# Mutating a minibinder against a DauR-like HTH domain

The site on this Dermacoccaceae protein, the DauR-like HTH domain of a transcriptional regulator, posed a mixed chemical problem. Leucines, valines and isoleucine lay among acidic and basic side chains, so a binder had to cover nonpolar surface while accommodating charges of both signs. All structures and changes in binding described here were computed, not measured.

Target sequence: MSESSSRLEDALSELLERVGGVVVSDPQPDDVPITFDGSTIHVRVPAAEHDLSDGLSRLIQSVETELGAPLSSLPRAQKQHAVRLLEERGAFEMRRSAETVAEAMNLSRFTIYNYLNRMRESS

Starting 84-residue helical binder: SEEEKEEALEELEQEINAILERYRDNPWGRLMLLLFRREGVAPLKRALKKFRKMMAEPPEDEEGYRMMIALLELIRRYERVRAQ

Predicted structure:
């Protein structure tokens, strides 16, 4: 009866660990309904929008104000410049800062690290 | 050049993000967007291949299936550029 549901939960376990999600039995409106092979399970994921600290949020806002646009809308050269400004202001000394900045720029954490490494090597 | 290669990879990452954002209301789109932002292209590729393979024929979530195909195509291009 629940063979498909058990396989789905097992297959999802690795994905859920990586994203910090859990299978829930009492779904809420913001939970993610995954339907597979006639079975549906509900997954709860972290609310990423609420992970910003006051300090990091203020630094991001200050750079957005200075450059005149949201980080996500900046051209590549301006995204690199924004990362430089954030680095100079201590943003990347904060926990989870690379994840937060990458999300704000619609890029991966690895791209942010590449920007940082390039700036440090070329200066 | 290395700068041109990095620029091409970043453009492809932005394309991957754009597809994931387009499908953010789809359950798979939401999970894969989160995975991509936290873990990058390689774990995203593994998850896409796994779950596309597990989907029924025809898939119950046709939208999610189409998203996964489009993302895998972009990731093939990404890997070709990275390997240069």
């Amino acid at each position: 009866m629940s063979e498909s549901s058990s396989r789905l939960e097992d297959a999802l376990s690795e994905l859920l660990e990586r994203v910090g999600g859990v299978v829930v039995s009492d779904p809420q409106p913001d939970d993610v309904p995954i339907t597979f092979d006639g079975s549906t399970i509900h997954v709860r994921v972290p609310a990423a929008e609420h992970d910003l600290s006051d300090g990091l949020s203020r630094l991001i806002q200050s750079v957005e104000t200075e450059l005149g646009a949201p980080l996500s809308s900046l051209p590549r050269a301006q995204k690199q410049h924004a990362v430089r400004l954030l680095e100079e202001r201590g943003a990347f000394e904060m926990r989870r800062s690379a994840e937060t900045v990458a999300e704000a720029m619609n890029l991966s954490r690895f791209t942010i690290y590449n920007y940082l490494n390039r700036m440090r090597e070329s200066s | 050049s290395e700068e041109e290669k990095e620029e091409a990879l970043e453009e492809l990452e932005q394309e991957i993000n754009a597809i994931l954002e387009r499908y953010r209301d789809n359950p798979w789109g939401r999970l894969m967007l989160l995975l991509f932002r936290r873990e990058g292209v390689a774990p995203l590729k593994r998850a896409l291949k796994k779950f596309r393979k597990m989907m029924a024929e025809p898939p119950e979530d046709e939208e999610g299936y189409r998203m996964m195909i489009a993302l895998l195509e972009l990731i093939r291009r990404y890997e070709r550029v990275r390997a240069q």

Each mutant was compared with the parent sequence, the best design up to that point. Residues belong to the binder unless assigned to the target.

## E13G, F36P and R38F

E13, in helix 1, hydrogen-bonded to target S108 and T111. In helix 2, F36 touched target S108, while R38 lay against target V19, near target R96. The mutant ranked worse. The binder shifted, G13 and P36 only grazed the target, and F38 met target L15 and R18. Lost hydrogen bonds and a helix strained by glycine or proline could have contributed.

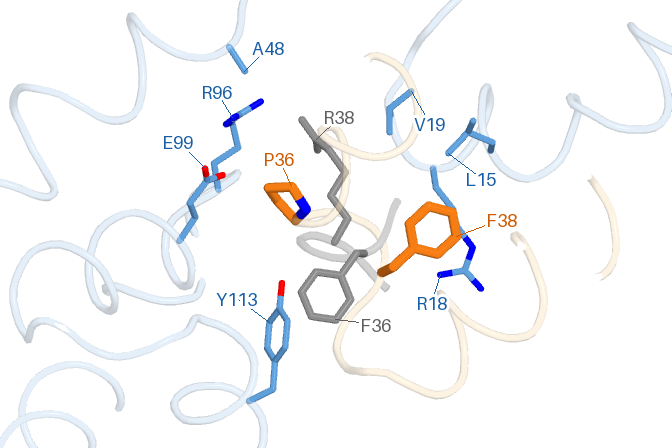
R38F and F36P near target L15, R18 and Y113, with old side chains gray, new ones orange and target residues blue. These views use one predicted model apiece and draw its polar contacts as dashes; only those that persist from model to model count as bonds in the text.

## W28F and R38L

W28, in helix 2, rested on target L12 and I34, and R38 on target V19. Predicted binding was greatly reduced, and no reliable complex emerged. Phenylalanine may have covered too little surface, or leucine may have suited the charged surroundings poorly.

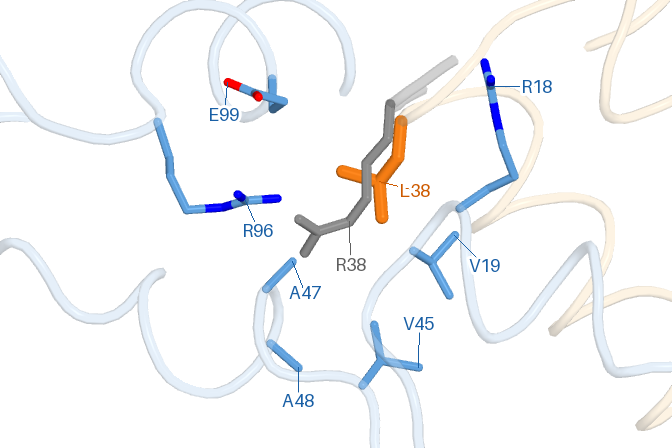
R38L beside target V19, R96 and E99.

## E6D, R30D and E60N

E6, in helix 1, paired with target R118. R30, in helix 2, and loop residue E60 hydrogen-bonded to the target backbone at D30 and D37/G38, respectively. By the model, this mutant was much less likely to bind, and its placement was uncertain. All three side chains became shorter, perhaps leaving their partners out of reach.

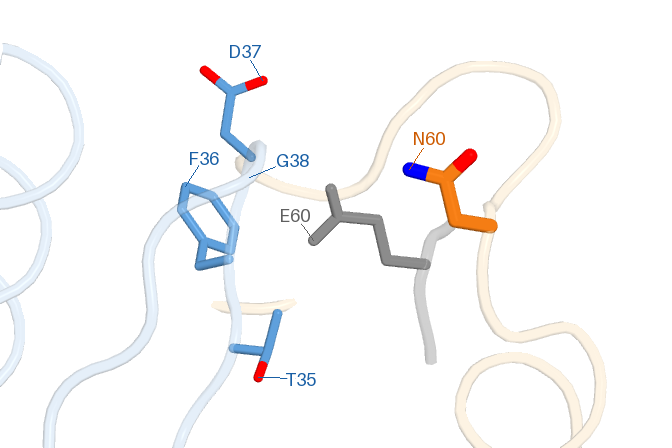
E60N near target D37 and G38, with the mutant laid onto the parent's pose.

## E39V, K50F and E60Y

E39, in helix 2, formed a salt bridge with target R18. K50, in helix 3, touched target A11, and E60 touched target D37. The combination ranked far worse and gave no dependable structure of the complex. Removing three charged groups probably cost polar interactions, although no single mutation could be blamed.

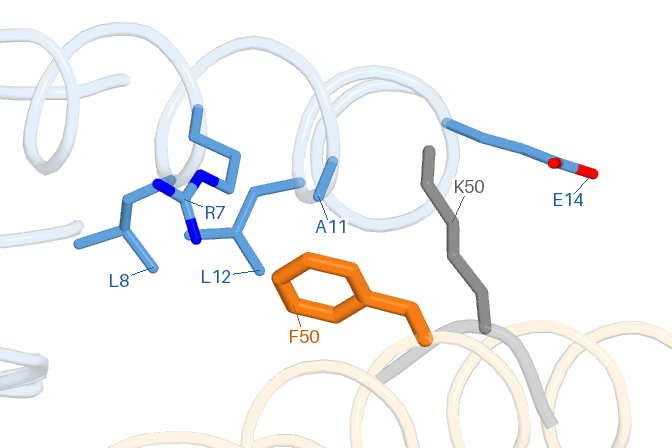
K50F near target A11 and E14.

## N17V, E21K and R38D

In helix 1, N17 lay against target N106, which E21 scarcely reached. R38 sat near the similarly charged target R96. Predicted binding improved, and this mutant became the parent sequence. V17 kept the N106 contact, and K21 hydrogen-bonded to target N106 and the backbone of target E103. D38 retained a backbone hydrogen bond to target R109 and removed the like-charge pairing with R96, though it neighbored acidic target E99. Either charge reversal may have helped.

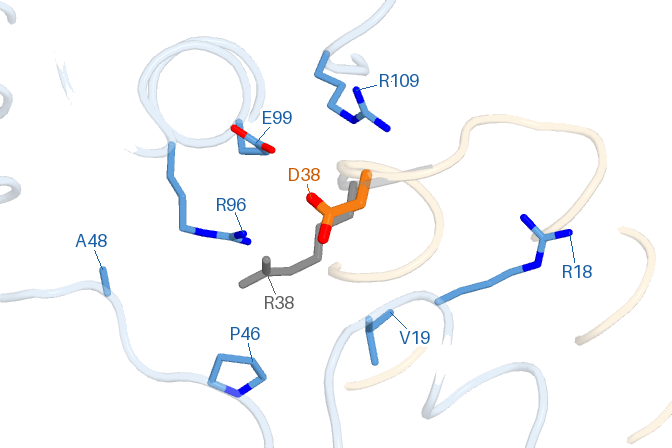
R38D among target R96, E99 and R109.

## E7Q, E13D and L31Q

E7, in helix 1, leaned on target R76, and E13 hydrogen-bonded to target S108 and T111. L31, in helix 2, covered target L15 and I34. The mutant ranked far worse, with no trustworthy binding position. A polar amide on that hydrophobic patch was one plausible cause, and the shortened acid at position 13 was another.

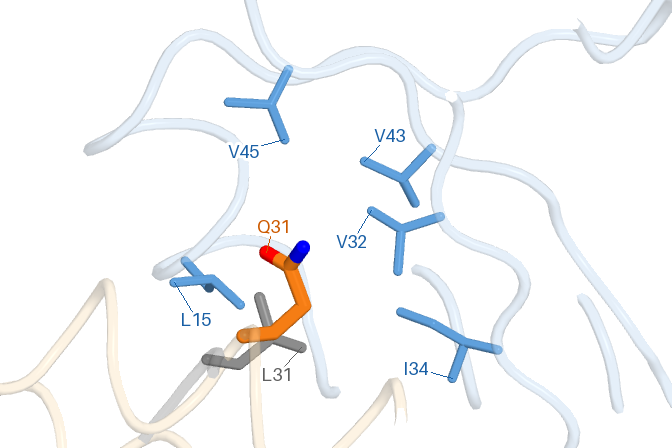
L31Q facing target L15, V32 and I34.

## W28F and D38M

W28 contacted target L12 and I34, while D38 sat by target R109 and E99. Predicted binding fell sharply, and the model could not place the binder with confidence. A second poor result with W28F suggested that the larger ring mattered, but both mutants had also made position 38 nonpolar.

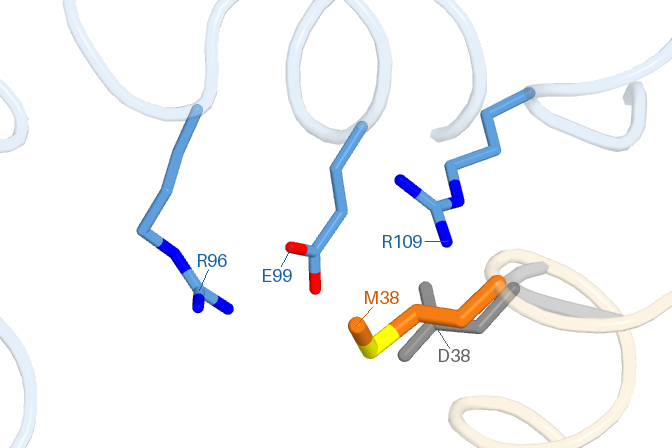
D38M near target R96, E99 and R109.

## Q14E, L34Y and M68A

Q14, in helix 1, hydrogen-bonded to target K79, and L34, in helix 2, touched target V19 and V45. M68, in helix 4, had no steady target contact. The model judged this mutant more likely to bind, and all three mutations were carried forward. E14 formed a salt bridge with target K79, Y34 met target V45 and A48, and A68 still lacked a steady partner. The added charge pair was a plausible contributor.

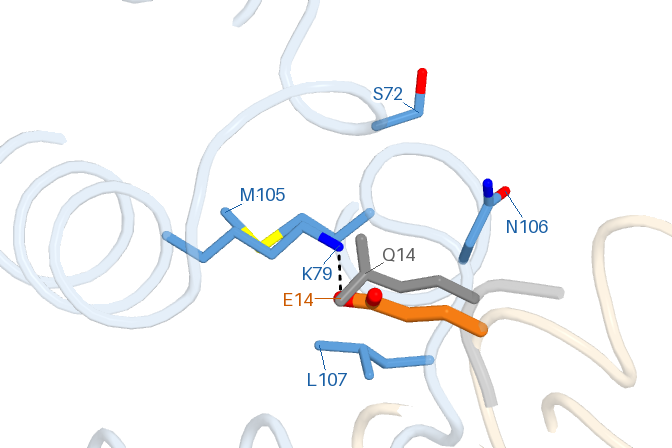
Q14E near target K79 and N106.

## V17A, L35V and M54T

V17 touched target N106, and L35, in helix 2, spanned target L15, R18 and V19. M54, in helix 3, lay across target R7, L8, A11 and F36. This mutant ranked worse. A17 still reached N106, but V35 only brushed V19 and T54 kept just L8. The smaller side chains apparently left nonpolar surface uncovered.

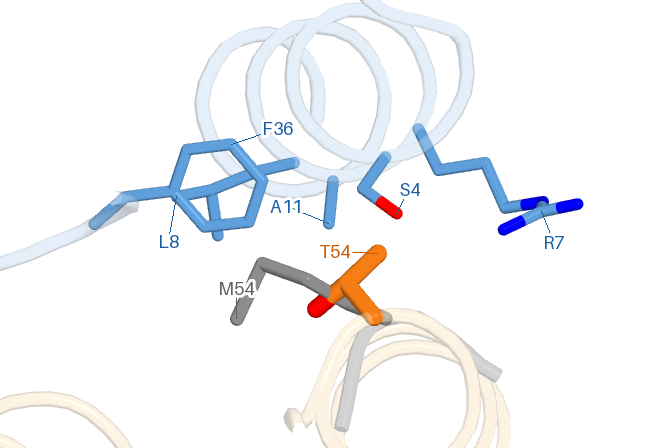
M54T near target R7, L8, A11 and F36.

## E14Q, V17Y and Y34L

E14 paired with target K79, V17 touched target N106, and Y34 contacted target V45 and A48. Predicted binding was essentially unchanged, so the parent sequence stayed. Q14 and L34 resumed their earlier contacts, while Y17 spread over target E103, N106 and L107. The broader tyrosine contact may have offset the lost salt bridge, or all three effects may have been small.

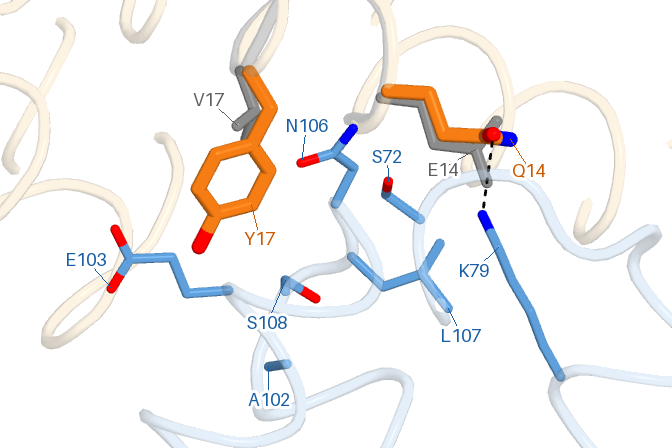
E14Q and V17Y near target K79, E103, N106 and L107.

## L31I and M54W

L31 rested on target L15, V32 and I34, and M54 on target R7, L8, A11 and F36. By the model, the mutant was less likely to bind. I31 kept the same partners, whereas W54 lost R7 and L8. A rigid ring probably followed this surface less well than flexible methionine, although a cost from isoleucine could not be excluded.

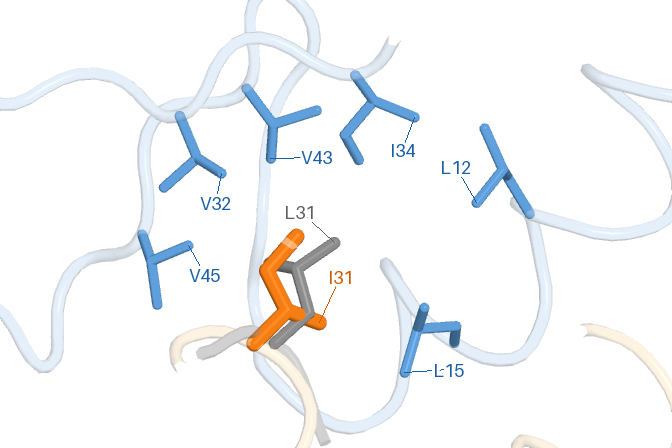
L31I against target L15, V32 and I34.

## R46E and F51I

In helix 3, R46 formed a salt bridge with target E14 while lying near target R18, and F51 grazed target A11. Predicted binding was reduced. Neither new residue held a steady target contact, and M55 lost its contact with target F36. The R46 salt bridge may have been worth more than relief from its like-charged neighbor.

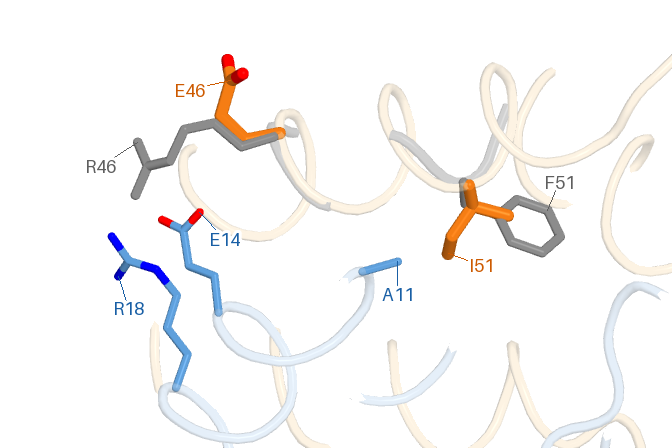
R46E and F51I near target A11, E14 and R18.

## E7Y, E10K and E13S

Along helix 1, E7 touched target R76, E10 paired with R76 and hydrogen-bonded to target Y115, and E13 bonded to target S108 and T111. The mutant ranked far worse and yielded no credible complex. Removing three acids and placing lysine beside R76 probably spoiled the charge match.

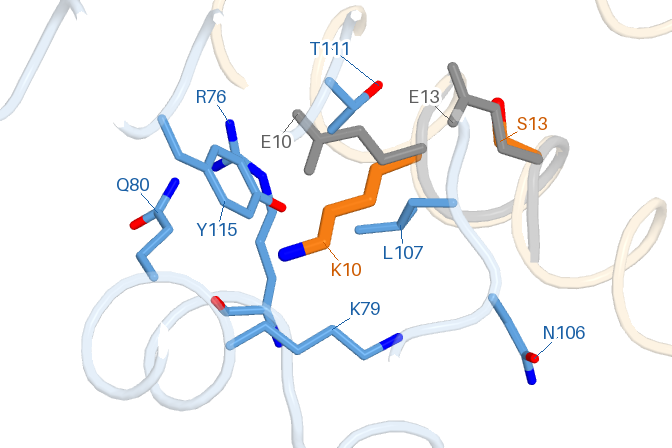
E10K and E13S near target R76, T111 and Y115, with the mutant laid onto the parent's pose.

## E3D, E13M and R46Y

E3, in helix 1, paired with target R76, and R46 with target E14. E13 hydrogen-bonded to target S108 and T111. Predicted binding dropped steeply, leaving the binder's position unresolved. Methionine could not replace the carboxylate's hydrogen bonding, and the other mutations may have disrupted salt bridges.

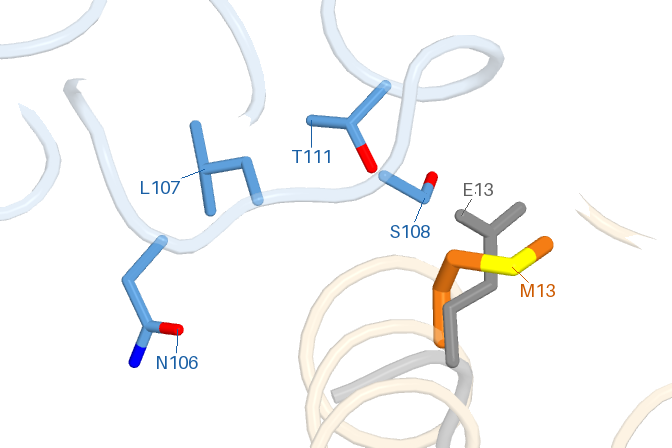
E13M near target S108 and T111.

## V17N, K21R and D38R

V17 touched target N106, and K21 hydrogen-bonded to target N106 and E103. In this parent sequence, D38 formed a salt bridge with target R96. The model rated the mutant much less likely to bind. N17 and R21 both bonded to N106, but the E103 backbone bond disappeared. R38 paired with target E99 yet again lay near R96. Together with the earlier gain, this suggested that D38, K21 or both suited the site, though position 17 had changed both times too.

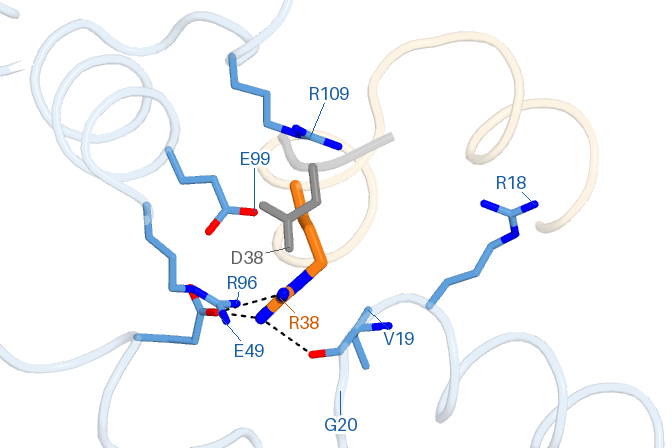
D38R among target V19, R96 and E99.

## Y34V and K50R

Y34 lay against target V45 and A48, while K50 touched target A11 and paired with target E14. The mutant ranked better and became the parent sequence. V34 contacted target V19 and A48, and R50 kept both of lysine's partners. Valine may have fitted more snugly, but the contacts did not clearly explain the gain.

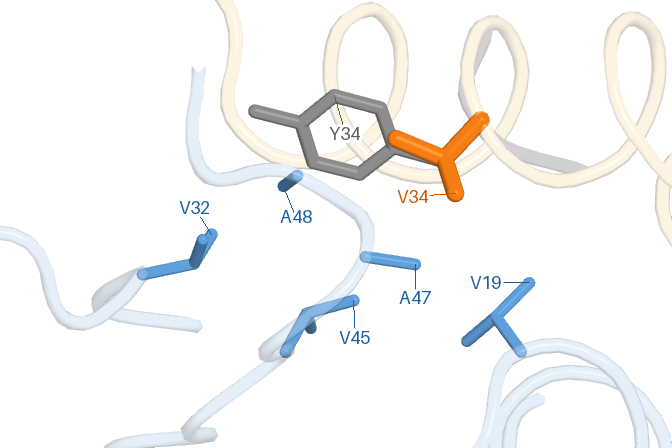
Y34V among target V19, V45 and A48.

## E13D and L35I

E13 hydrogen-bonded to target S108 and T111, and L35 covered target L15, R18 and V19. Despite the conservative chemistry, predicted binding was greatly reduced, and no reliable arrangement was found. Aspartate's shorter reach or isoleucine's branching near the backbone may have disturbed a close fit.

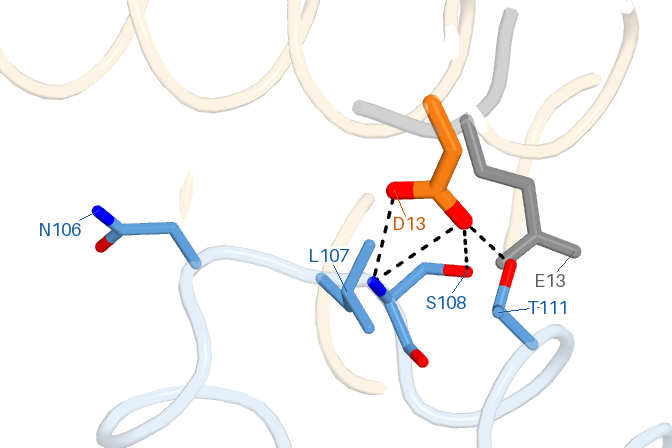
E13D near target S108 and T111.

## The final design

The best design was the mutant that introduced Y34V and K50R. It ranked far better than the start and had a confidently predicted interface. Its net mutations were Q14E, N17V, E21K, L34V, R38D, K50R and M68A.

Final sequence: SEEEKEEALEELEEEIVAILKRYRDNPWGRLMLVLFRDEGVAPLKRALKRFRKMMAEPPEDEEGYRMAIALLELIRRYERVRAQ

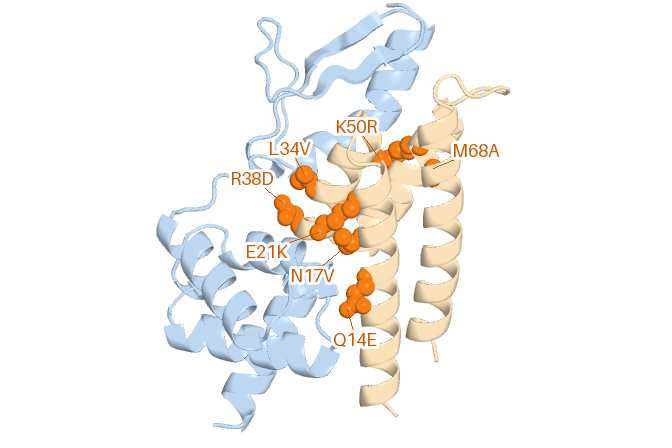
The final complex, with the target pale blue, the binder pale orange and side chains differing from the start as orange spheres.

## What the predictions favored

Because mutations always came in groups, preferences at single positions remained inferences. The predictions favored a hydrophobic center, with W28, L31 and L35 covering target L8, L12, L15, V19 and I34, and flexible M54 reaching target A11 and F36. Position 34 accepted several side chains, with valine in the best design.

Around that center, they favored matched polar groups. Glutamates at positions 3, 6, 10 and 14 faced target R76, R118 and K79, and E13 bonded to target S108 and T111. K21 reached target E103 and N106, D38 paired with target R96, E39 with target R18, and R46 and R50 with target E14.

The changes to avoid were those found only in mutants that ranked worse: replacing E13, even with aspartate; shrinking W28; altering the shape or polarity of L31, L35 or M54; removing the charges at positions 39 or 46; and placing a positive charge at position 10 or a basic or nonpolar side chain at position 38.